# A nanobody against the UPF0122 protein GX060_08955

The target is GX060_08955, a UPF0122 protein from a Bacillota bacterium; the sequence used here may be one domain of it. The site is a mostly helical surface that mixes charged side chains with leucines and a tryptophan.

Target sequence: MEHFIRVYQLFSFYGQLLTEKQRLAVEWYFGHDLSLAEIASELGISRQAVHDLLKRAEQTLTAYEEKLGLAESYARRQEQLAKLDQLLKQLRDDEADPRWQQVFALLAELSK

Starting nanobody: EVQLVESGGGLVQAGGSLRLSCVASGITVETAAMAWYRQPPGNERDWVATILRRLTSYADSVKGRFTVSRDNAKNTLYLQMNSLEPEDTATYYCWDDDNRIWGQGTLVTVSS

Folding the sequences together gives this model.
């Protein structure tokens, strides 16, 4: 479960850097829940070849994250923004102050 | 020698449809890992869609609107583009992943 979610998360950041075959294998296995046997049948290759495509794709995605850290940076930023949002809500004394609207609008934009 | 020739581009109004063709020689489209890419004016070349055998994959921005297909008898790859938006304006390229060959491109302009 955690491993499955991790690979799909990295795919959202780096999937366009994979080969066409690797991209198809990852999308249909992780995104559409096809089995190795089903993907093999659809592509006209062996189950072992599909397994090898997925393994190499995962290695490639992991290597990009080790160098670039985009998924980690995004997660850290989202955690920091969530903590800031909670602190601001706890400190807010005057709900009518228009500056609170600006603060939460900026937080919403930064959380995209 | 491998050669890919795109055609079918032109000017179309938003909401309209267009079908691009990529005639291939030197390869067999039926079994090749092939893709469509596009390059908006002044921007990088972006992935659009991939086809290999019975599996396809699409960029999120075009899912439900674009369909990649082929005619094996004509050795031709197609991109059917429906519900076109001005943001789809780009030069569209056919890509053969096995030989790493680009076509010359065909321009699509979508007006408001």
């Amino acid at each position: 479960m955690e491993h499955f979610i991790r690979v799909y998360q990295l795919f959202s950041f780096y999937g366009q850097l994979l080969t066409e075959k690797q991209r198809l294998a990852v999308e249909w296995y992780f995104g559409h829940d096809l089995s190795l046997a089903e993907i093999a049948s659809e592509l006209g290759i062996s189950r072992q070849a599909v397994h090898d495509l997925l393994k190499r794709a995962e290695q490639t995605l992991t290597a990009y994250e080790e160098k670039l850290g985009l998924a980690e940076s995004y997660a850290r930023r989202q955690e920091q923004l969530a903590k800031l949002d909670q602190l601001l809500k706890q400190l807010r004394d005057d709900e009518a102050d228009p500056r609170w609207q600006q603060v939460f609008a900026l937080l919403a934009e930064l959380s995209k | 020698e491998v050669q890919l020739v795109e055609s079918g581009g032109g000017l179309v109004q938003a909401g309209g449809s267009l079908r691009l063709s990529c005639v291939a020689s030197g390869i067999t489209v039926e079994t090749a890992a092939m893709a469509w890419y596009r390059q908006p004016p002044g921007n990088e070349r972006d992935w659009v869609a991939t086809i290999l055998r019975r599996l396809t994959s699409y960029a999120d921005s075009v899912k439900g609107r674009f369909t990649v297909s082929r005619d094996n008898a004509k050795n031709t790859l197609y991109l059917q583009m429906n519900s076109l938006e001005p943001e789809d304006t780009a030069t569209y390229y056919c890509w053969d992943d096995d030989n790493r060959i680009w076509g010359q491109g065909t321009l699509v302009t979508v007006s408001s």

All structures are computed, and every effect on binding is a judgement from a modelled interface, not a measurement. Residues are numbered sequentially along each chain, without an antibody numbering scheme. Every mutation is in the nanobody and is made on, and compared with, the best design so far.

## CDR2 and the patch around the target's Leu43

Q: In step 1, what does Leu52Thr do? This CDR2 leucine rests against the target's Lys21, Leu24 and Leu43.

A: The variant is predicted to bind far worse, and no reliable pose emerges. Threonine is shorter and more polar, so it probably cannot cover the two target leucines.

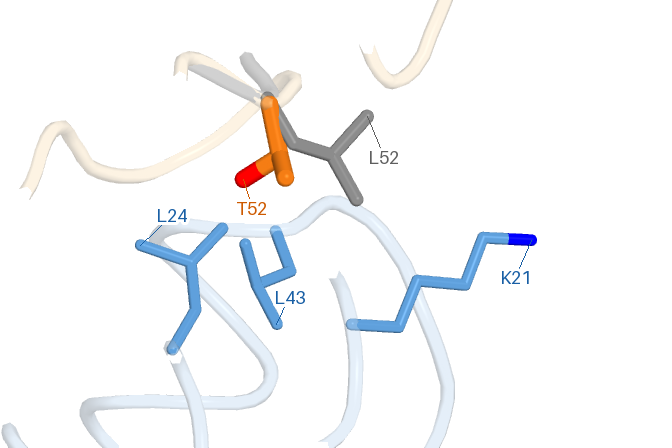
Leu52Thr overlaid on the starting pose, with the old side chain gray, the new one orange and the target's Lys21, Leu24 and Leu43 blue. Each close-up shows one of several predicted models, with close polar atoms joined by dashes; the description keeps to bonds found in a majority of the models.

Q: Step 2 is Arg53Tyr, where the arginine lies against the target's Leu43. How does an aromatic ring fare?

A: It is predicted to weaken binding greatly, leaving the placement uncertain. A ring can pack on leucine in principle, but it may be too rigid for a spot that suits a flexible chain.

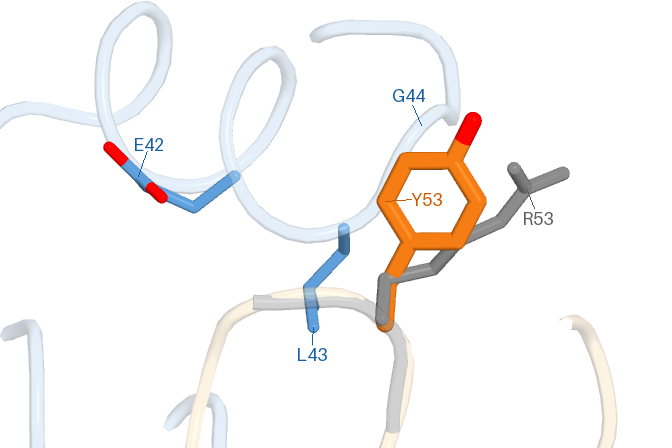
Arg53Tyr with the target's Glu42, Leu43 and Gly44.

Q: The nanobody's Arg54 hydrogen-bonds to the backbone of the target's Ser41, and both packs and forms a salt bridge with its Glu42. What follows from Arg54Gly in step 3?

A: Much worse binding is predicted, with no dependable pose. Glycine has no side chain to supply charge or packing, and it may also loosen the loop.

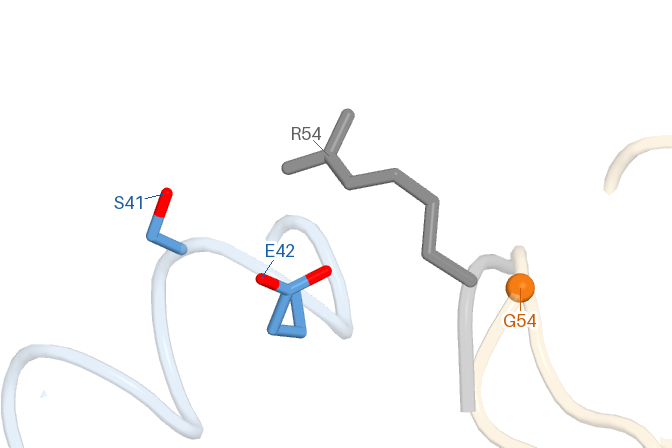
Arg54Gly overlaid on the starting pose, beside the target's Ser41 and Glu42.

## Around the site in CDR1, CDR3 and CDR2

Q: Step 4 makes Thr31Ser in CDR1, where the threonine has no lasting contact with the target. What changes?

A: The variant is predicted to bind about as well as before and is not kept. Serine also stays clear of the target, so the missing methyl group seems to matter little.

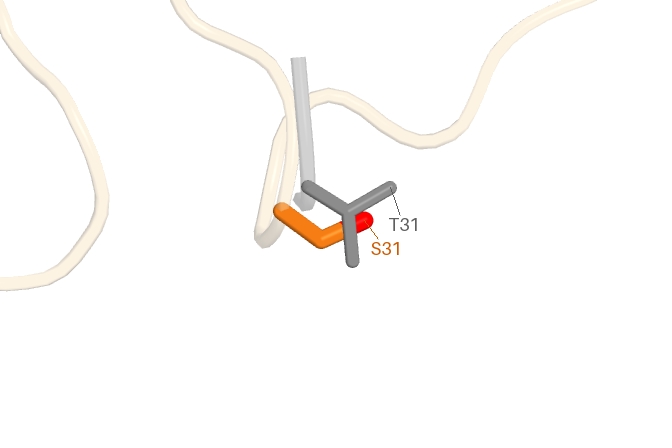
Thr31Ser, with no target residue near enough to draw.

Q: Asp97 in CDR3 touches the target's Glu20 and hydrogen-bonds to its backbone, which brings two negative charges close. What is the effect of Asp97Pro in step 5?

A: Binding is predicted to weaken sharply, and the nanobody finds no settled position. Proline removes the like charge, but the aspartate may supply polar bonding or a loop shape that counts for more.

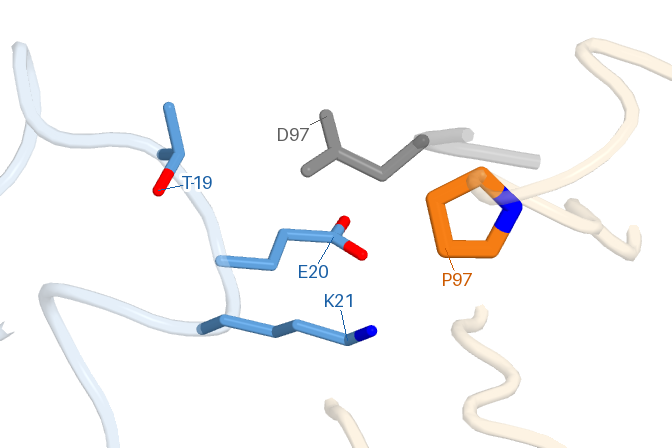
Asp97Pro with the target's Thr19, Glu20 and Lys21.

Q: Step 6 tries Arg54Leu, at the arginine that engages the target's Ser41 and Glu42. How does leucine compare?

A: This design is predicted to bind worse, though less drastically than the glycine variant. Leucine still leans on the target's Glu42 but loses the salt bridge and hydrogen bond. The two variants suggest that side-chain bulk helps hold the pose and that arginine's charged tip adds more.

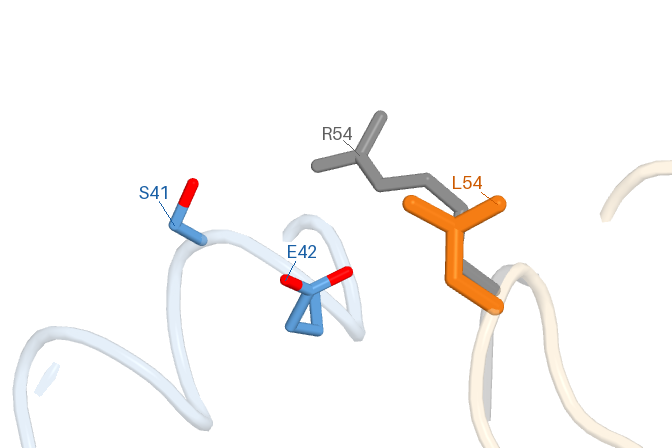
Arg54Leu with the target's Ser41 and Glu42.

Q: Leu55 in CDR2 nestles against the target's Trp28, Glu42 and Leu43. What happens with Leu55Val in step 7?

A: The mutation is predicted to weaken binding severely, and no trustworthy pose results. Valine is hydrophobic too, but it is shorter and branches nearer the backbone, so its shape probably fits this patch poorly.

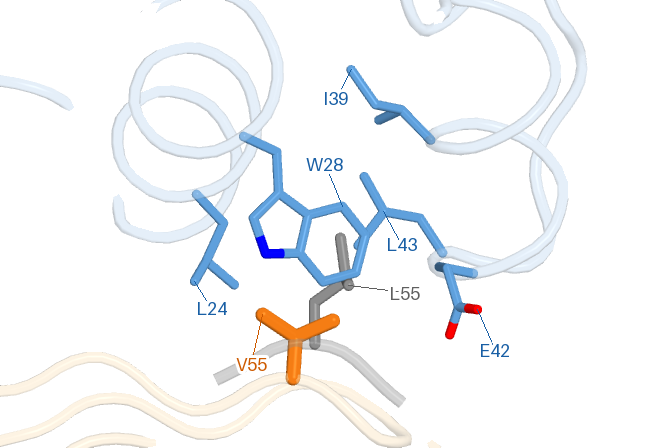
Leu55Val with the target's Leu24, Trp28, Ile39, Glu42 and Leu43.

Q: Step 8, Asp97Asn, puts a neutral amide in place of the carboxylate beside the target's Glu20. What is the result?

A: The nanobody is predicted to bind much worse, with its placement in doubt. Asparagine keeps roughly the same size and should ease the repulsion, so the contacts offer no clear explanation. The carboxylate itself may be needed, perhaps to organize CDR3.

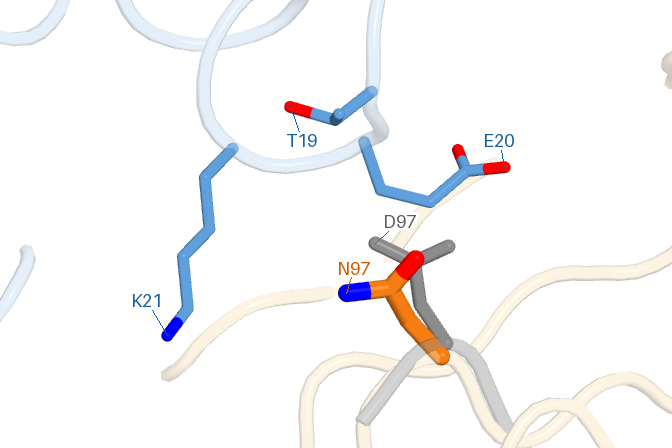
Asp97Asn overlaid on the starting pose, near the target's Thr19, Glu20 and Lys21.

## CDR1 and the leucines of CDR2

Q: Val29 in CDR1 makes no persistent contact with the target. What does Val29Ile do in step 9?

A: It is predicted to strengthen binding, and this variant becomes the best design so far. Isoleucine makes no steady contact either, but things shift elsewhere. The nanobody's Tyr37 now packs on the target's Glu20 and hydrogen-bonds to its Arg23. The nanobody's Arg53 gains contact with the target's Glu42, while Ala33 in CDR1 eases away from the target's Lys21. The effect is presumably indirect, with the extra carbon changing how the loops sit.

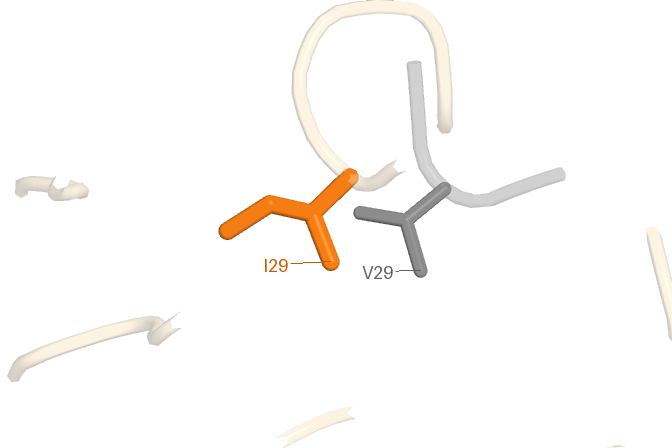
Val29Ile, with no target residue within drawing range.

Q: With Ile29 in place, step 10 repeats Leu52Thr. The leucine still touches the target's Lys21, Leu24 and Leu43. How does threonine do here?

A: Once more it is predicted to bind far worse, without a credible pose. The same result in both backgrounds supports a need for a larger nonpolar side chain.

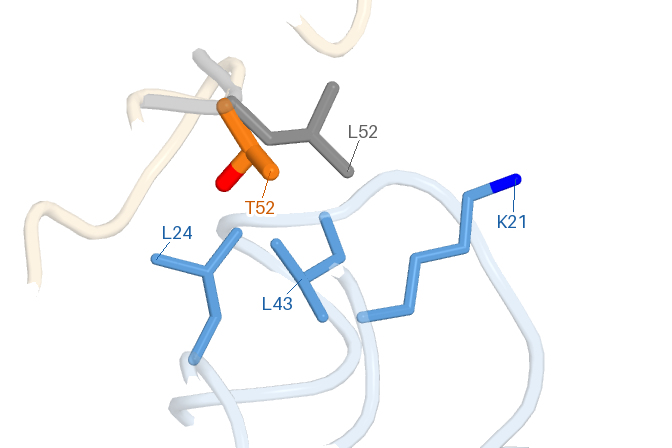
Leu52Thr overlaid on the preceding best design's pose, with the target's Lys21, Leu24 and Leu43.

Q: Step 11 is Ala33Phe in CDR1, where the alanine only grazes the target's Lys21. What does the larger side chain bring?

A: A steep loss of binding is predicted, and the pose becomes unreliable. Light contact need not mean spare room: the ring probably crowds the target helix or the neighbouring nanobody loops.

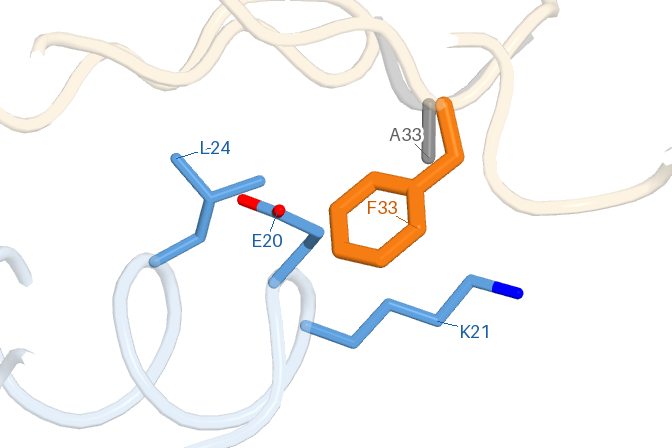
Ala33Phe overlaid on the preceding best design's pose, with the target's Glu20, Lys21 and Leu24.

Q: In step 12, Leu55Phe enlarges the side chain lying against the target's Trp28, Glu42 and Leu43. How does it fare?

A: Phenylalanine is predicted to weaken binding greatly and gives no firm placement. Since the smaller valine also fared badly, this patch appears to select for shape as well as hydrophobicity.

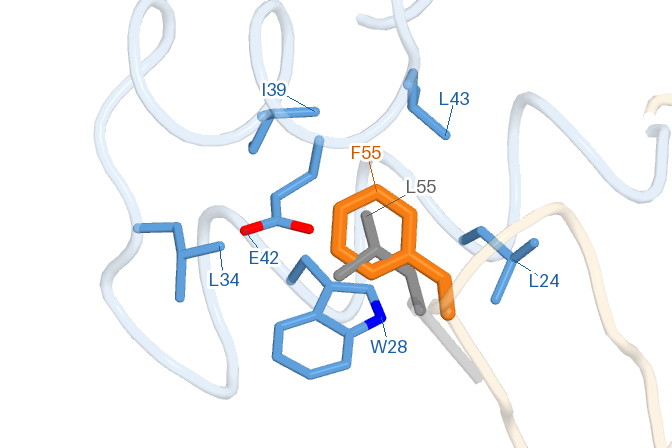
Leu55Phe with the target's Leu24, Trp28, Leu34, Ile39, Glu42 and Leu43.

Q: Step 13 applies Leu55Val to the Ile29 design, at the same contact with the target's Trp28, Glu42 and Leu43. What is the outcome?

A: As before, the variant is predicted to bind much worse and has no convincing pose. Leucine seems to offer a reach that valine lacks, without the broad, flat ring of phenylalanine.

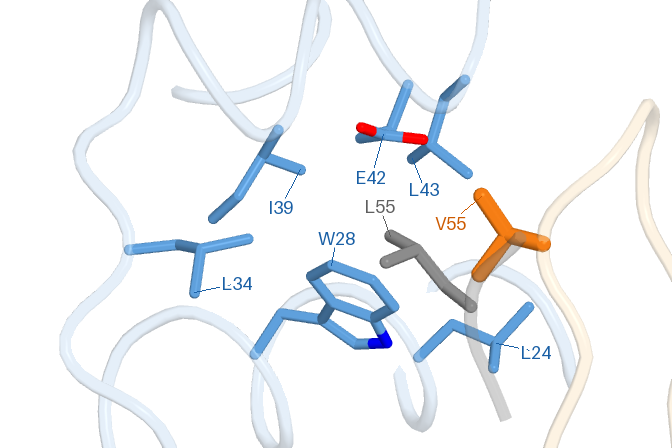
Leu55Val among the target's Leu24, Trp28, Leu34, Ile39, Glu42 and Leu43.

## Along CDR2

Q: The nanobody's Ser57 now sits against the target's Arg23, Leu24 and Glu27, and hydrogen-bonds to that glutamate. What does Ser57Ala do in step 14?

A: The new design is predicted to bind better, so Ala57 joins Ile29 in the best design so far. Alanine touches the same target residues without the hydrogen bond. A methyl group may suit the target's Leu24 and the nearby carbon chains better than a hydroxyl, which must shed water to enter the interface.

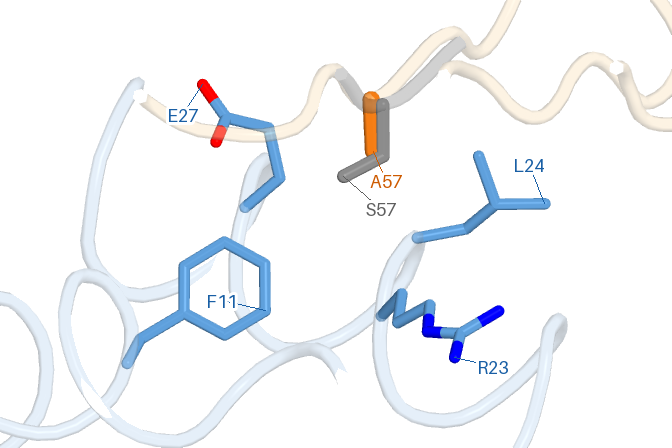
Ser57Ala with the target's Phe11, Arg23, Leu24 and Glu27.

Q: Step 15 revisits Arg54Gly. The arginine now concentrates on the target's Glu42, with packing, a salt bridge and a backbone hydrogen bond. What happens in this setting?

A: Glycine is again predicted to weaken binding drastically, and the pose is left unresolved. The mutations carried forward apparently cannot make up for losing the side chain that pairs with this glutamate.

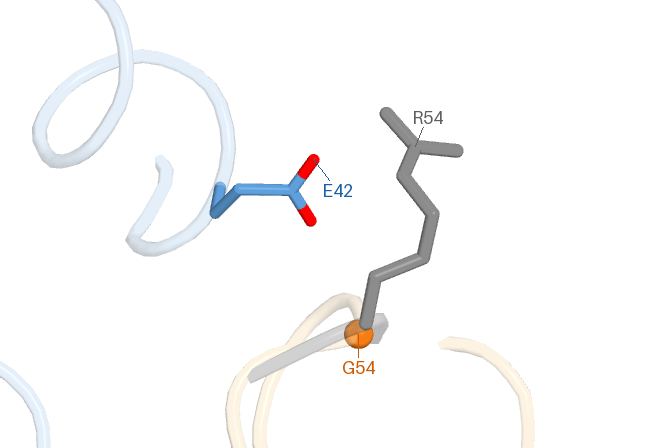
Arg54Gly overlaid on the preceding best design's pose, beside the target's Glu42.

Q: The nanobody's Thr50 hydrogen-bonds to the target's Glu20 and touches both that residue and Leu24. How does Thr50Leu fare in step 16?

A: It is predicted to bind far worse, with no well-defined pose. Leucine removes the hydroxyl and pushes nonpolar bulk toward a carboxylate, and either change could be responsible.

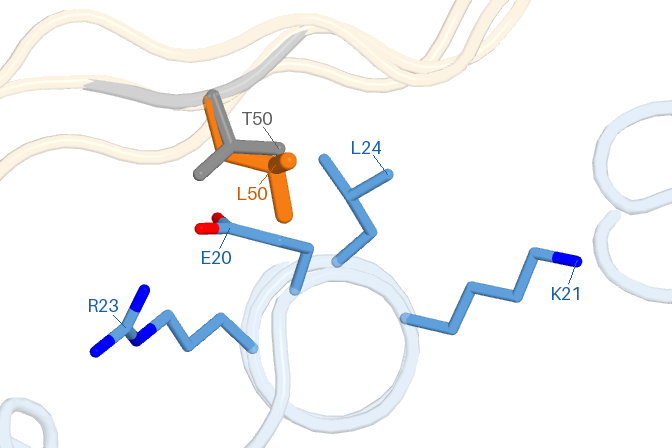
Thr50Leu overlaid on the preceding best design's pose, with the target's Glu20, Lys21, Arg23 and Leu24.

Q: Step 17 is Thr56Val, at a residue whose backbone hydrogen-bonds to the target's Trp28. What is the effect?

A: Predicted binding is essentially unchanged, and Thr56 stays. Valine makes the same bond, likely because the main chain provides it and the two side chains are similar in shape.

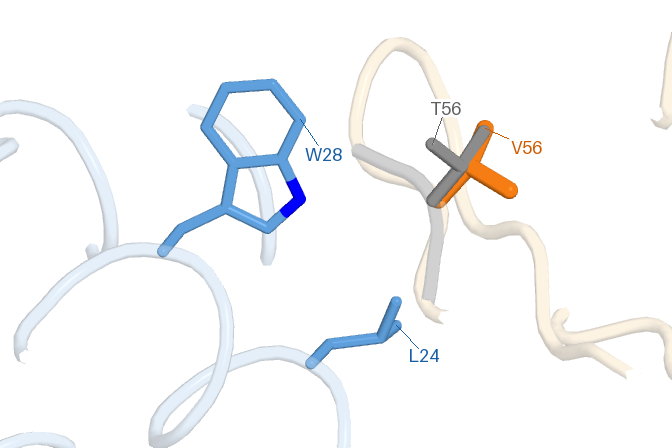
Thr56Val with the target's Leu24 and Trp28.

## CDR3 beside the target's Glu20

Q: The nanobody's Asp97 still presses against the like-charged Glu20 of the target, though the earlier hydrogen bond no longer appears. What does Asp97Phe do in step 18?

A: The mutation is predicted to weaken binding heavily, and no reliable placement is found. The ring may fit poorly beside the glutamate, but size cannot explain the similar result with asparagine. Loss of the aspartate is the common factor.

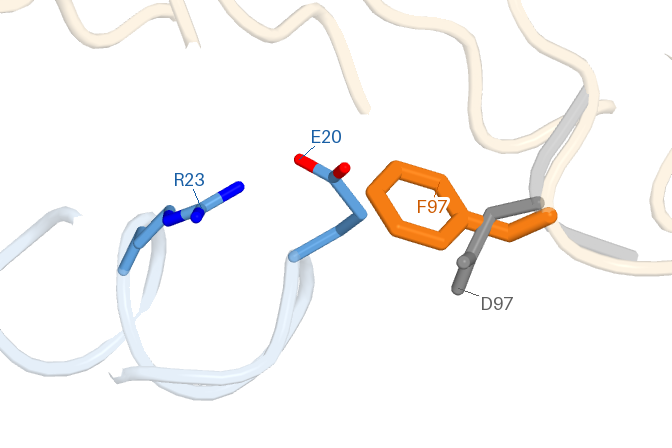
Asp97Phe overlaid on the preceding best design's pose, with the target's Glu20 and Arg23.

Q: Step 19, Asp97Lys, reverses the charge of the residue touching the target's Glu20. How does the design respond?

A: It is predicted to bind much worse and lacks a dependable pose. Lysine could in principle form a salt bridge, yet it fares as badly as proline, asparagine and phenylalanine. The contacts do not explain this preference for aspartate, and a role in shaping the loop remains a guess.

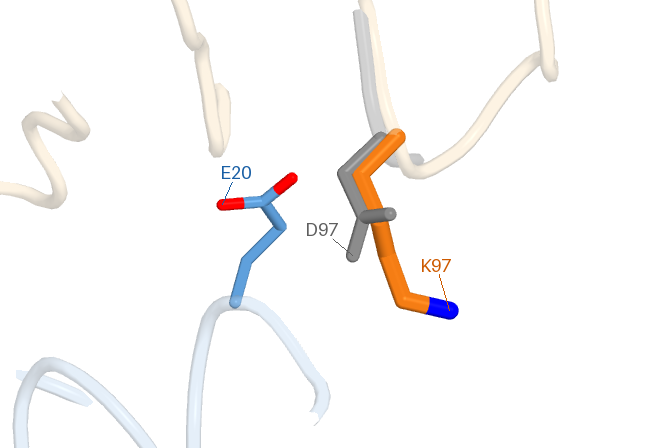
Asp97Lys overlaid on the preceding best design's pose, next to the target's Glu20.

## The resulting design

The best design overall carries Val29Ile and Ser57Ala. It is predicted to bind far better than the starting nanobody, and its interface is modelled with confidence.

Final nanobody: EVQLVESGGGLVQAGGSLRLSCVASGITIETAAMAWYRQPPGNERDWVATILRRLTAYADSVKGRFTVSRDNAKNTLYLQMNSLEPEDTATYYCWDDDNRIWGQGTLVTVSS

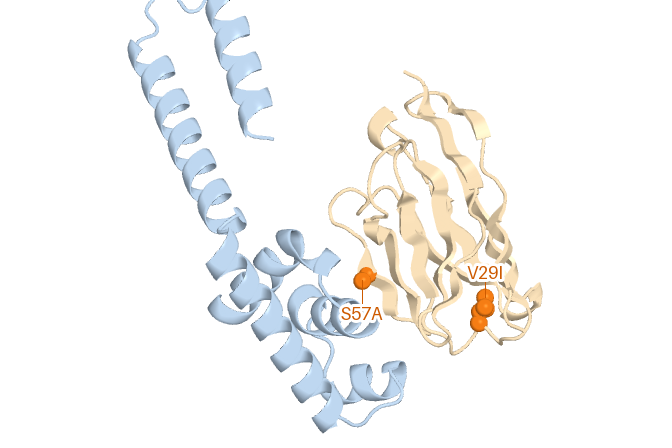
The final complex, with the target pale blue, the nanobody pale orange and the mutated side chains, Ile29 and Ala57, as orange spheres.

## What this target wants from a binder

The predictions favor a closely fitted CDR2. Leucines at nanobody positions 52 and 55 together cover the target's Leu24, Trp28 and Leu43. Arginines at 53 and 54 meet the target's Glu42, with Arg54 supplying the salt bridge. Position 57 does better with alanine than serine, while position 56 bonds through its backbone and accepts threonine or valine.

The target's Glu20 is the other focus. It takes hydrogen bonds from the nanobody's Tyr37 and Thr50 and lies against its Trp95 and Asp97. The predictions favor keeping the small hydroxyl side chain at 50 and, despite the like charge, the aspartate at 97. In CDR1 they favor a small residue at 33 and isoleucine at 29, which seems to act indirectly.

The framework also touches the target: Trp47 meets the target's Gln16 and Arg23, Asp60 its Ser12, and Lys63 its Tyr8 and Glu27. These nanobody positions, like Tyr37 and Trp95, were not mutated, so their importance is untested.

The predictions argue against shortening either CDR2 leucine, placing an aromatic ring at 33, 53 or 55, putting leucine at 50, or giving up Arg54 or Asp97.